# Substitutions in a nanobody designed against a DUF6894 domain-containing protein

Target, DUF6894 domain-containing protein: MPRYHFHFREGGRTTKDLEGTELADEEEAVREAMFAAKEMIAHALLRGEPVPRGAEFDVTDSEGRHLYSFQFSFAADYSIAVL

Starting nanobody binder, numbered sequentially rather than by an antibody scheme: QVQLVESGGGLVQTGGSLRLSCAASGRTDSIYAMGWFRQAPGKEREFVSSIVLSDGNLFYANSVKGRFTISRDNAKNTVYLQMNSLKAEDTAVYYCAALVDEYASPITASRYDYWGQGTQVTVSS

In silico complex, binder last:
């Protein structure tokens, strides 16, 4: 199976995903990145922590080739919805 | 079913800016994501940027990250591509596209269902 690396970036800091994840194809990798972003947002809301803004995944293949950048926006204001 | 009309292309000098618009009409409530692709002479069509309309998540090709910004209006029928710091390499026909299948990759051209006619962007060096 192809292996994808999801390098996280926020505020100029990069957290490298050295292990990566074996996923069936690019479509599953896109869904995995989107799901991971949703989990991070939900986790921040539940803990009362700042929601990541300006955060992104730089997605690479196993050869280190950059495929795309996924920038997740907190388009829905979950703090309003909680009220 | 869905029609897409691009505008905003033109000739600009290196370092300049352009803003592309894509107006969607028809069954726009069926659209999951909208994207921009480009094709330079002698090259294959390549992904530029896309936006998932339901949550506002954004995708950028590495080559345009930091220079291009995709956005949409409040009505969600029009998307824009703000292109700054333009380079000669950005010369291409730019296509707007709409993706219906929410399980398909927003960065994969072959998965997009509807395409505009294209608008030419030329960056003179």
């Amino acid at each position: 199976m192809p292996r994808y690396h999801f390098h996280f970036r926020e505020g100029g800091r990069t957290t490298k995903d050295l292990e990566g994840t074996e996923l069936a194809d690019e479509e599953e990798a896109v869904r995995e990145a989107m799901f991971a972003a949703k989990e991070m947002i939900a986790h921040a809301l539940l803990r009362g922590e700042p929601v990541p803004r300006g955060a992104e995944f730089d997605v690479t293949d196993s050869e280190g080739r950059h495929l795309y950048s996924f920038q997740f926006s907190f388009a829905a204001d979950y703090s309003i919805a909680v009220l | 079913q869905v029609q897409l009309v691009e505008s905003g292309g033109g000739l600009v000098q290196t370092g300049g800016s352009l803003r592309l618009s894509c107006a969607a009409s028809g069954r726009t409530d069926s659209i999951y994501a909208m994207g921009w692709f480009r094709q330079a002479p002698g090259k294959e069509r390549e992904f530029v940027s896309s936006i998932v309309l339901s949550d506002g998540n954004l995708f950028y090709a590495n080559s345009v990250k930091g220079r291009f910004t995709i956005s949409r209006d409040n009505a969600k029928n029009t998307v824009y591509l703000q292109m700054n710091s333009l380079k000669a390499e950005d010369t291409a026909v730019y296509y707007c596209a709409a993706l219906v299948d929410e399980y398909a990759s927003p960065i994969t051209a072959s998965r997009y269902d509807y395409w505009g006619q294209g608008t030419q962007v030329t960056v003179s060096s």

All structures and changes in binding reported here are computed predictions, not measurements.

## 1. Variant L58T+P106V

When introduced into the starting binder, L58T+P106V is predicted to impair binding severely. Binder L58, in CDR2, packs against target strand residue Q71 and shares a backbone hydrogen bond with it, while P106, in CDR3, only grazes target helix residue V30. The variant cannot be placed reliably on the target, so its contacts are unknown. A more polar side chain at 58 or the loss of proline's rigidity could be responsible. The starting design remains the current lead.

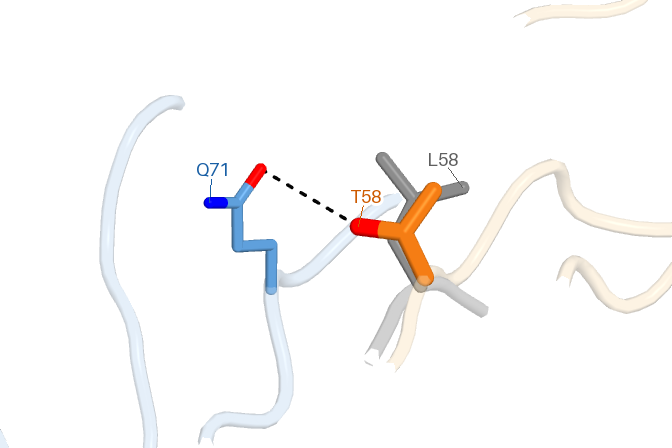
L58T beside target Q71, with the old side chain in gray, the new one in orange and target residues in blue. Throughout, dashed lines are the polar contacts of just the one model drawn; the text goes by what most predictions agree on, which may be fewer bonds.

## 2. Variant L58V+Y103T

Variant L58V+Y103T has increased predicted affinity relative to the current lead. Binder V58 keeps both the backbone hydrogen bond and the packing with target Q71. In CDR3, Y103 makes a backbone hydrogen bond to target R31, which T103 only brushes.

The contacts alone do not explain the gain. Valine favors an extended backbone and may suit pairing with the target strand, but neither substitution is tested alone. Both are carried forward in the new current lead.

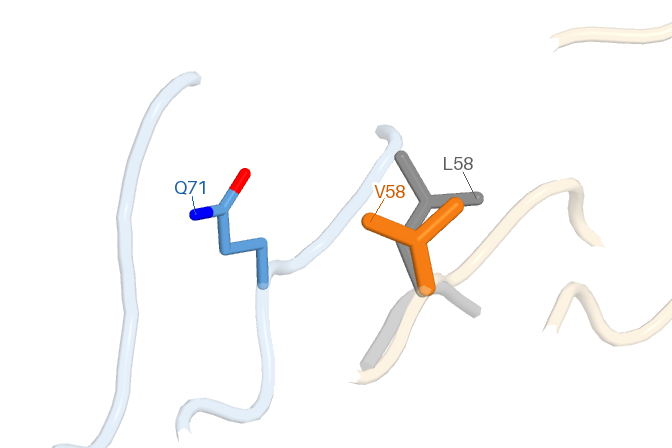
L58V beside target Q71.

## 3. Variant F59I+I107Y

For the F59I+I107Y variant, the predicted strength of binding shrinks sharply. Binder F59, in CDR2, spans target V30 and M34 on the helix and Y68 and F70 on the strand. I107, in CDR3, meets the same largely hydrophobic surface at target E26, V30 and Y68.

No dependable complex emerges for the variant. A bulky tyrosine may not fit at 107, although the simultaneous change at 59 leaves the cause open. Neither substitution is kept.

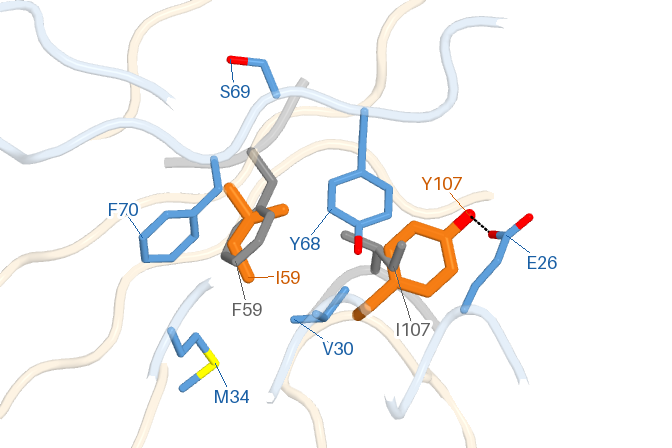
F59I+I107Y with target E26, V30, M34, Y68, S69 and F70.

## 4. Variant N57D

In this model, N57D appears to leave the binder worse at binding the target. Binder N57, in CDR2, packs against target F70 and F72 and hydrogen-bonds to the backbone of S73. D57 retains the F70 and S73 contacts and gains a salt bridge to target K38, but loses F72.

In this background, the exposed ion pair may be too weak to repay the lost aromatic packing. The current lead is unchanged.

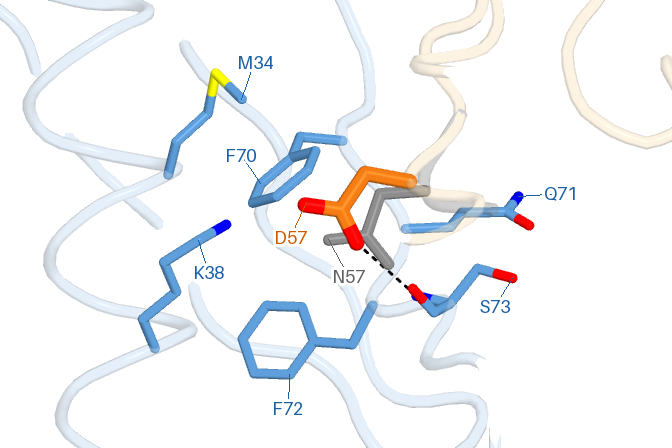
N57D with target M34, K38, F70, Q71, F72 and S73.

## 5. Variant Y32V+A104Y

With Y32V+A104Y introduced, the predicted affinity of the binder for the target falls steeply. Binder Y32, in CDR1, lightly touches target M34, whereas V32 has no consistent contact. In CDR3, Y104 only skims target E27, as A104 does, so the added ring finds no new packing.

Nearby, binder P106 gains contact with target V30, but S105 loses its backbone hydrogen bond to E27. These modest shifts hardly explain so large a drop, which may reflect poorer support for the binder's own loops. The pair is discarded.

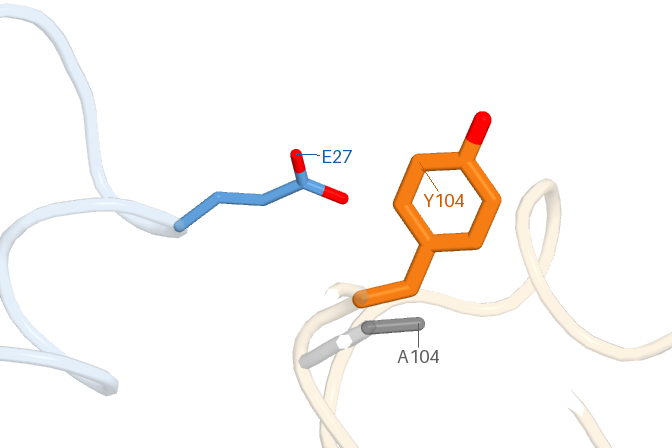
A104Y beside target E27.

## 6. Variant V52T+D55L

The prediction for V52T+D55L is looser binding than that of the current lead. Both positions lie in CDR2, at the margin of the interface. Binder V52 grazes target M34, and the more polar T52 loses that touch. L55 brushes target K38 and S73, where D55 brushes S73 alone, so the leucine gains little cover for its hydrophobic surface.

Binder N57 also loses its packing against target F72, suggesting that the pair disturbs a neighboring contact. Neither substitution is retained.

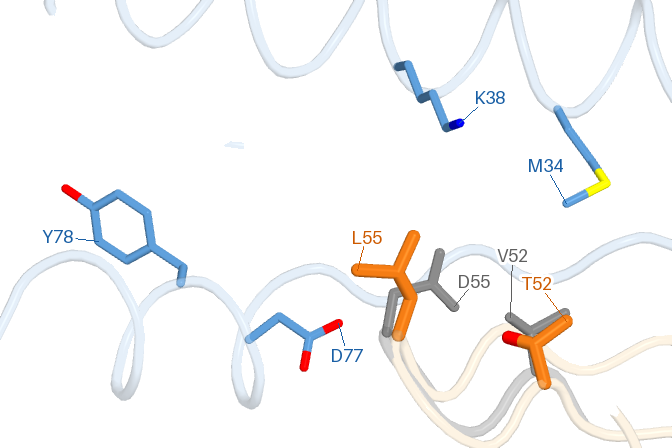
V52T+D55L with target M34, K38, D77 and Y78.

## 7. Variant P106A

When introduced into this binder, P106A is predicted to impair binding. In the current lead, the ring of P106 rests against target helix residue M34, while A106 makes no persistent contact with the target.

This single substitution isolates the value of the proline, which probably supplies both nonpolar packing and a restraint on the CDR3 backbone. P106 stays.

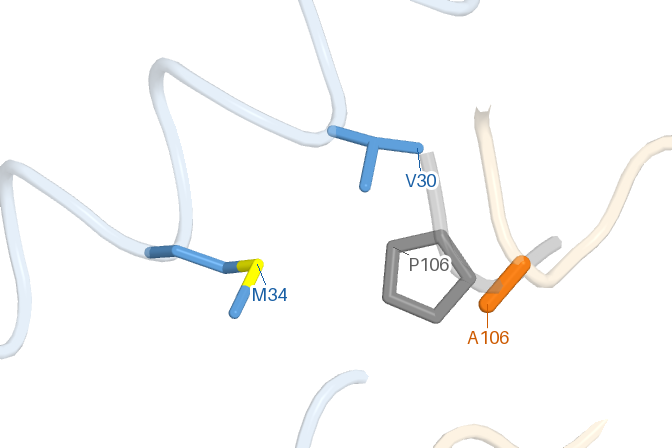
P106A with target V30 and M34.

## 8. Variant G56W

Variant G56W has decreased predicted affinity relative to the current lead. Binder G56, in CDR2, makes only glancing contact with target loop residue S73, and W56 does no more despite its size.

The contacts offer no direct explanation. Glycine allows backbone angles that other residues disfavor, so tryptophan may strain the loop without any packing in return. G56 is retained.

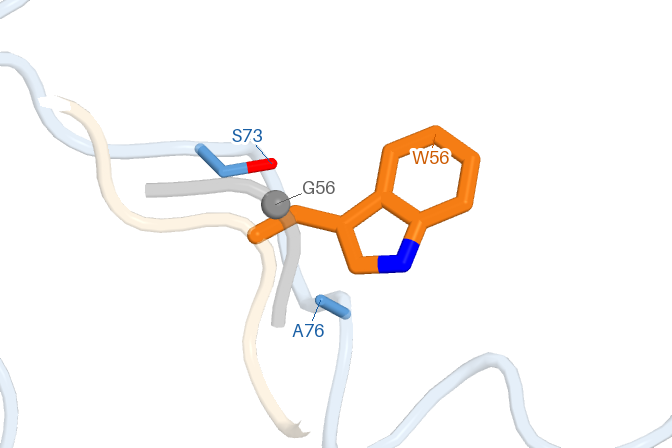
G56W with target S73 and A76.

## 9. Variant N57K+F59V

For the N57K+F59V variant, the computed strength of binding shrinks drastically. The pair alters two central CDR2 residues: N57, which contacts target F70, F72 and S73, and F59, which covers target V30, M34, Y68 and F70.

The variant has no trustworthy binding geometry. A long, positive lysine may sit poorly near the two phenylalanines and target K38, but this pair cannot separate that effect from the smaller side chain at 59. The current lead stands.

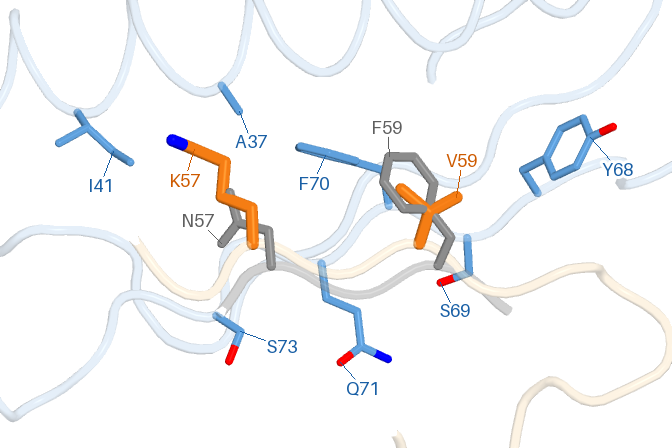
N57K+F59V with target A37, I41, Y68, S69, F70, Q71 and S73.

## 10. Variant Y32F+S105G

In this model, Y32F+S105G appears to leave the binder worse at binding the target. Binder F32 keeps the marginal contact of Y32 with target M34. In CDR3, G105 preserves the backbone hydrogen bond to target E27 but lacks the serine's packing against E27 and V30.

Binder P106 picks up target V30, while I107 loses E26. Reduced packing and a more flexible CDR3 plausibly outweigh that one gain, though the missing hydroxyl at 32 may also matter. The variant is not carried forward.

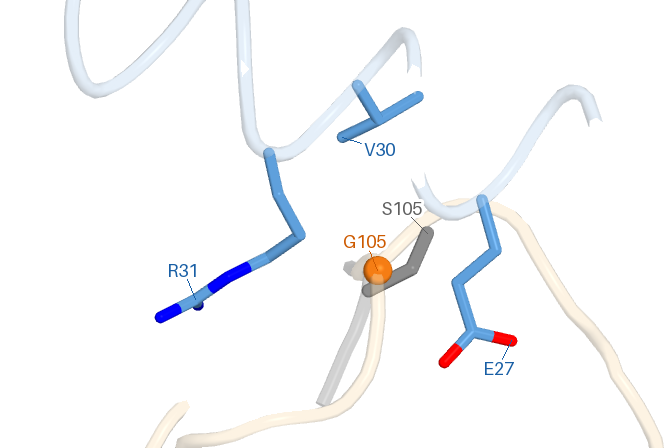
S105G with target E27, V30 and R31.

## 11. Variant G56M+F59R

With G56M+F59R introduced, predicted affinity for the target falls far below that of the current lead. No reliable bound arrangement is obtained, so the new contacts are unknown.

Arginine at binder position 59 would bring a charge among target V30, M34, Y68 and F70, where burying it is likely to be costly. The peripheral G56 is also replaced, a change already unfavorable with tryptophan, so both substitutions may contribute. Neither is kept.

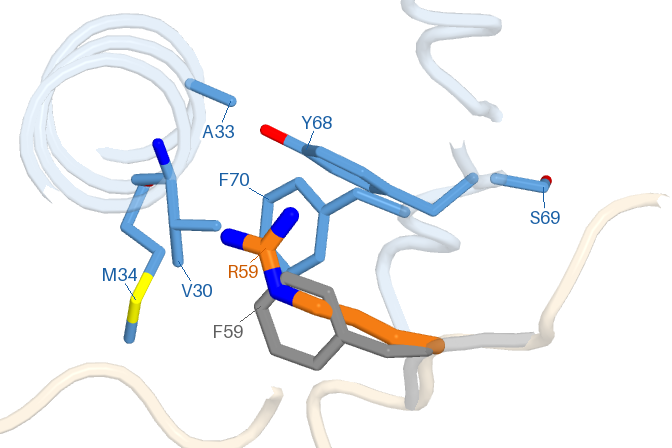
F59R, with the variant laid onto the earlier design's pose, near target V30, A33, M34, Y68, S69 and F70.

## 12. Variant Y32E+I107V

Y32E+I107V is predicted to bind more loosely than the current lead. Binder E32 loses the tyrosine's light touch on target M34. V107, one carbon shorter than isoleucine, still packs against target V30 and Y68 but no longer reaches E26.

Binder N57 also loses target F72, and S105 loses both its backbone hydrogen bond to E27 and its packing against V30. The interface appears to loosen in both CDR2 and CDR3, and the effect cannot be assigned to one substitution. The current lead is unchanged.

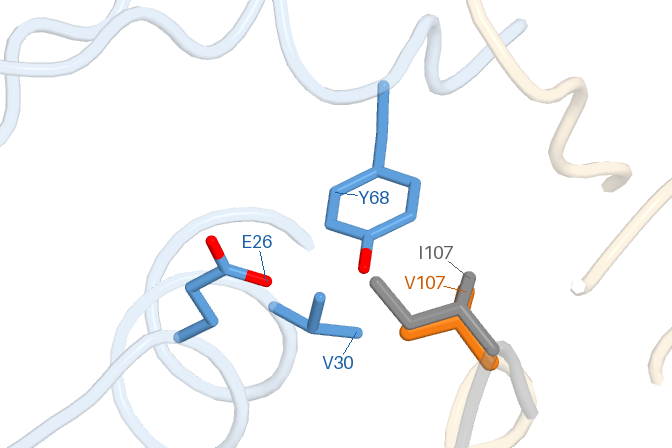
I107V with target E26, V30 and Y68.

## 13. Variant F59V+T108S

When introduced into this binder, F59V+T108S is predicted to improve binding. Binder V59 keeps target Y68 and F70 but gives up V30 and M34. In CDR3, S108 packs against and hydrogen-bonds to target E27, which T108 scarcely reaches.

Binder framework residues F47 and N62 gain packing against target Y68 and L67, respectively. Binder S105 now hydrogen-bonds to the backbone of target E27 instead of using its own backbone, and loses V30. Binder R111 loses its salt bridge to E27.

The smaller side chains may let the binder settle closer to the strand, though neither earns the credit alone. Valine is evidently tolerated at 59 here, which casts suspicion on N57K in variant 9. Both substitutions enter the new current lead.

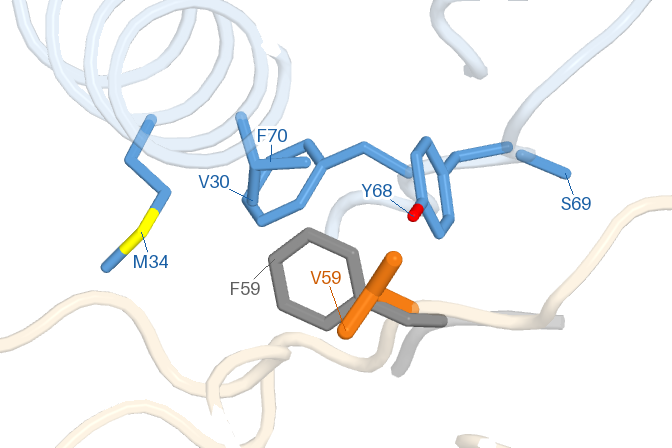
F59V with target V30, M34, Y68, S69 and F70.

## 14. Variant V58M

Variant V58M has a predicted affinity about equal to that of the current lead. Binder M58 maintains the backbone hydrogen bond to target Q71 but loses the valine's packing against it.

This suggests that the backbone pairing matters more here than the exact shape of the nonpolar side chain. V58 is retained.

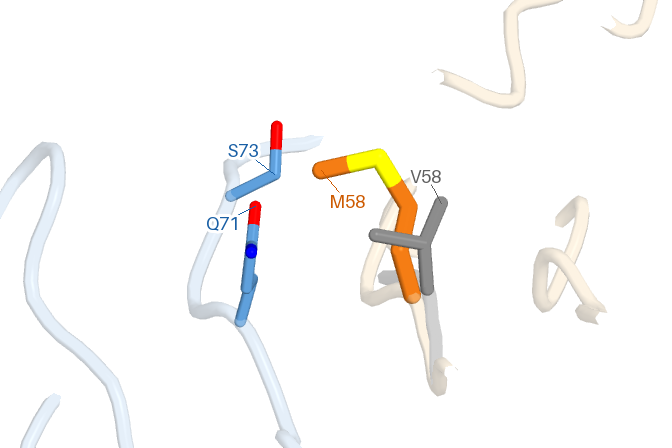
V58M with target Q71 and S73.

## 15. Variant N57D

For the N57D variant, now made in the F59V+T108S background, the predicted strength of binding grows. Binder D57 packs against both target F70 and F72. It loses the asparagine's hydrogen bond to the S73 backbone and forms no salt bridge with K38.

The same substitution is unfavorable in variant 4, where F72 is lost. Keeping both aromatic contacts may explain the difference, although the contacts do not show why aspartate now surpasses asparagine. N57D is carried forward in the new current lead.

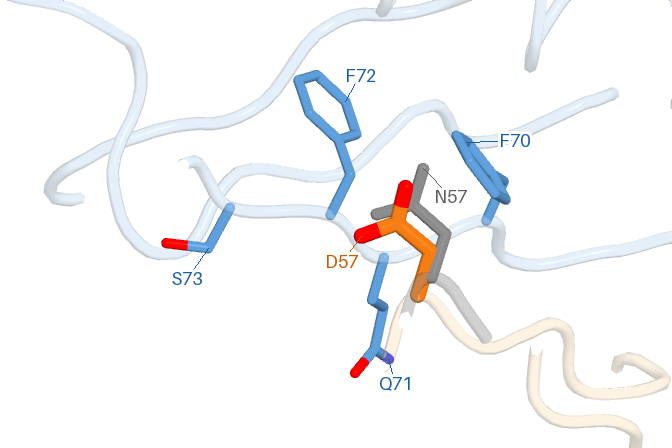
N57D with target F70, Q71, F72 and S73.

## 16. Variant V52F+I107F

In this model, V52F+I107F appears to leave the binder much worse at binding the target. In the current lead, binder V52 lies just within reach of target M34, and I107 nestles against E26, E27, V30 and Y68.

The variant's placement on the target is too uncertain to interpret. As in variant 3, an aromatic ring at 107 may crowd the junction of helix and strand, but each case includes a second substitution. The pair is rejected.

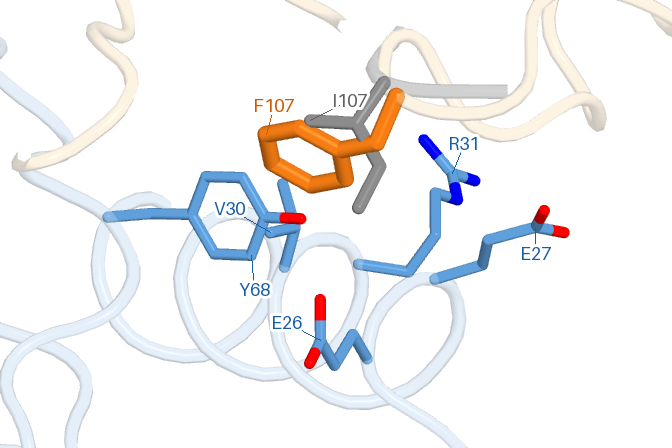
I107F, with the variant laid onto the earlier design's pose, near target E26, E27, V30, R31 and Y68.

## 17. Variant S108E

With S108E introduced, the predicted affinity of the binder for the target falls. Binder E108 still packs against target E27 but loses the hydrogen bond that serine makes to it.

Replacing a hydroxyl donor with a carboxylate probably also adds repulsion from this acidic part of the helix. S108 stays.

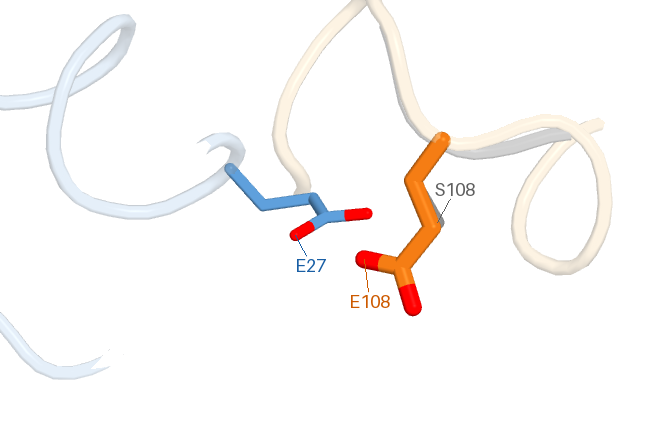
S108E beside target E27.

## 18. Variant V52A+S108P

The prediction for V52A+S108P is far looser binding than that of the current lead, and no credible complex is found. Proline cannot donate the hydrogen bond that binder S108 makes to target E27, and it may distort CDR3.

Alanine at 52 trims a residue that only skims target M34 but may support CDR2. The two effects are not separated, and neither substitution is kept.

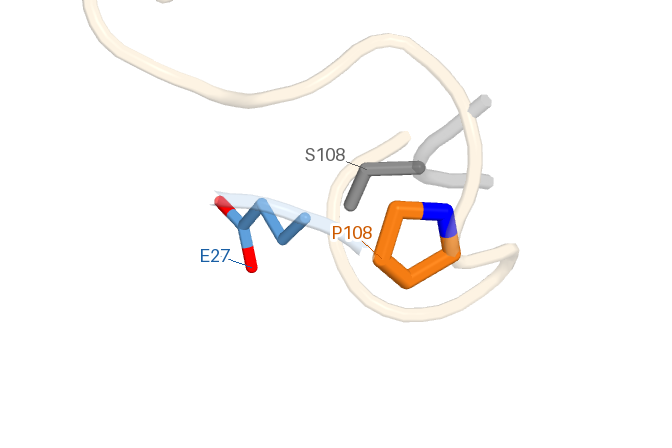
S108P beside target E27.

## Final design and the preferences of the target

The best design overall is variant 15, which carries N57D+L58V+F59V+Y103T+T108S and is predicted to bind far better than the starting design, with a confidently modelled interface.

Final sequence: QVQLVESGGGLVQTGGSLRLSCAASGRTDSIYAMGWFRQAPGKEREFVSSIVLSDGDVVYANSVKGRFTISRDNAKNTVYLQMNSLKAEDTAVYYCAALVDETASPISASRYDYWGQGTQVTVSS

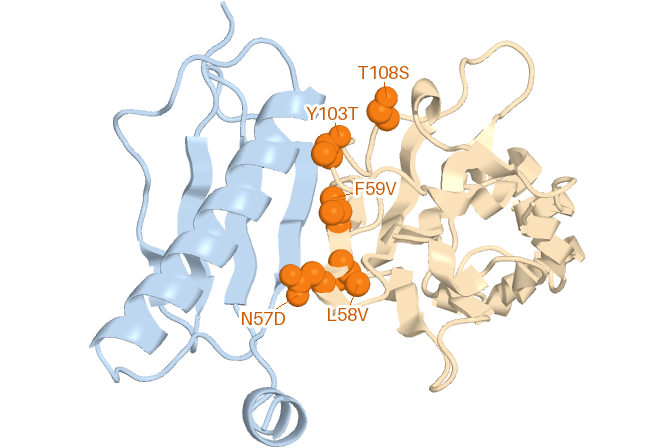
The whole final complex, with the target in pale blue, the binder in pale orange and side chains that differ from the start as orange spheres.

Along the target strand, the predictions favor backbone pairing, with binder V58, Y60 and N62 hydrogen-bonded to target Q71, S69 and L67, respectively. Position 58 accepts valine or methionine. Position 59 suits a hydrophobic side chain against target V30, Y68 and F70, and valine suffices alongside S108. Position 57 suits a compact polar residue packed against target F70 and F72, with aspartate favored only in the later background. Binder F47 on target Y68 and the salt bridge from K65 to target E56 add framework support, though neither position is varied.

Along the target helix, the predictions favor proline at binder position 106 against V30 and M34, and isoleucine at 107 against E26, E27, V30 and Y68. Small hydroxyl-bearing residues complete this face: S105 and S108 hydrogen-bond to target E27, and the backbone of T103 to R31.

Single substitutions argue against alanine at 106, tryptophan at 56 and a negative charge at 108. Paired substitutions suggest, less certainly, avoiding positive charges at 57 and 59, aromatic rings at 104 and 107, glycine at 105, proline at 108, and replacement of Y32 or V52. Overall, the predictions favor compact side chains that preserve strand pairing and nonpolar packing over added bulk at the edge of the interface.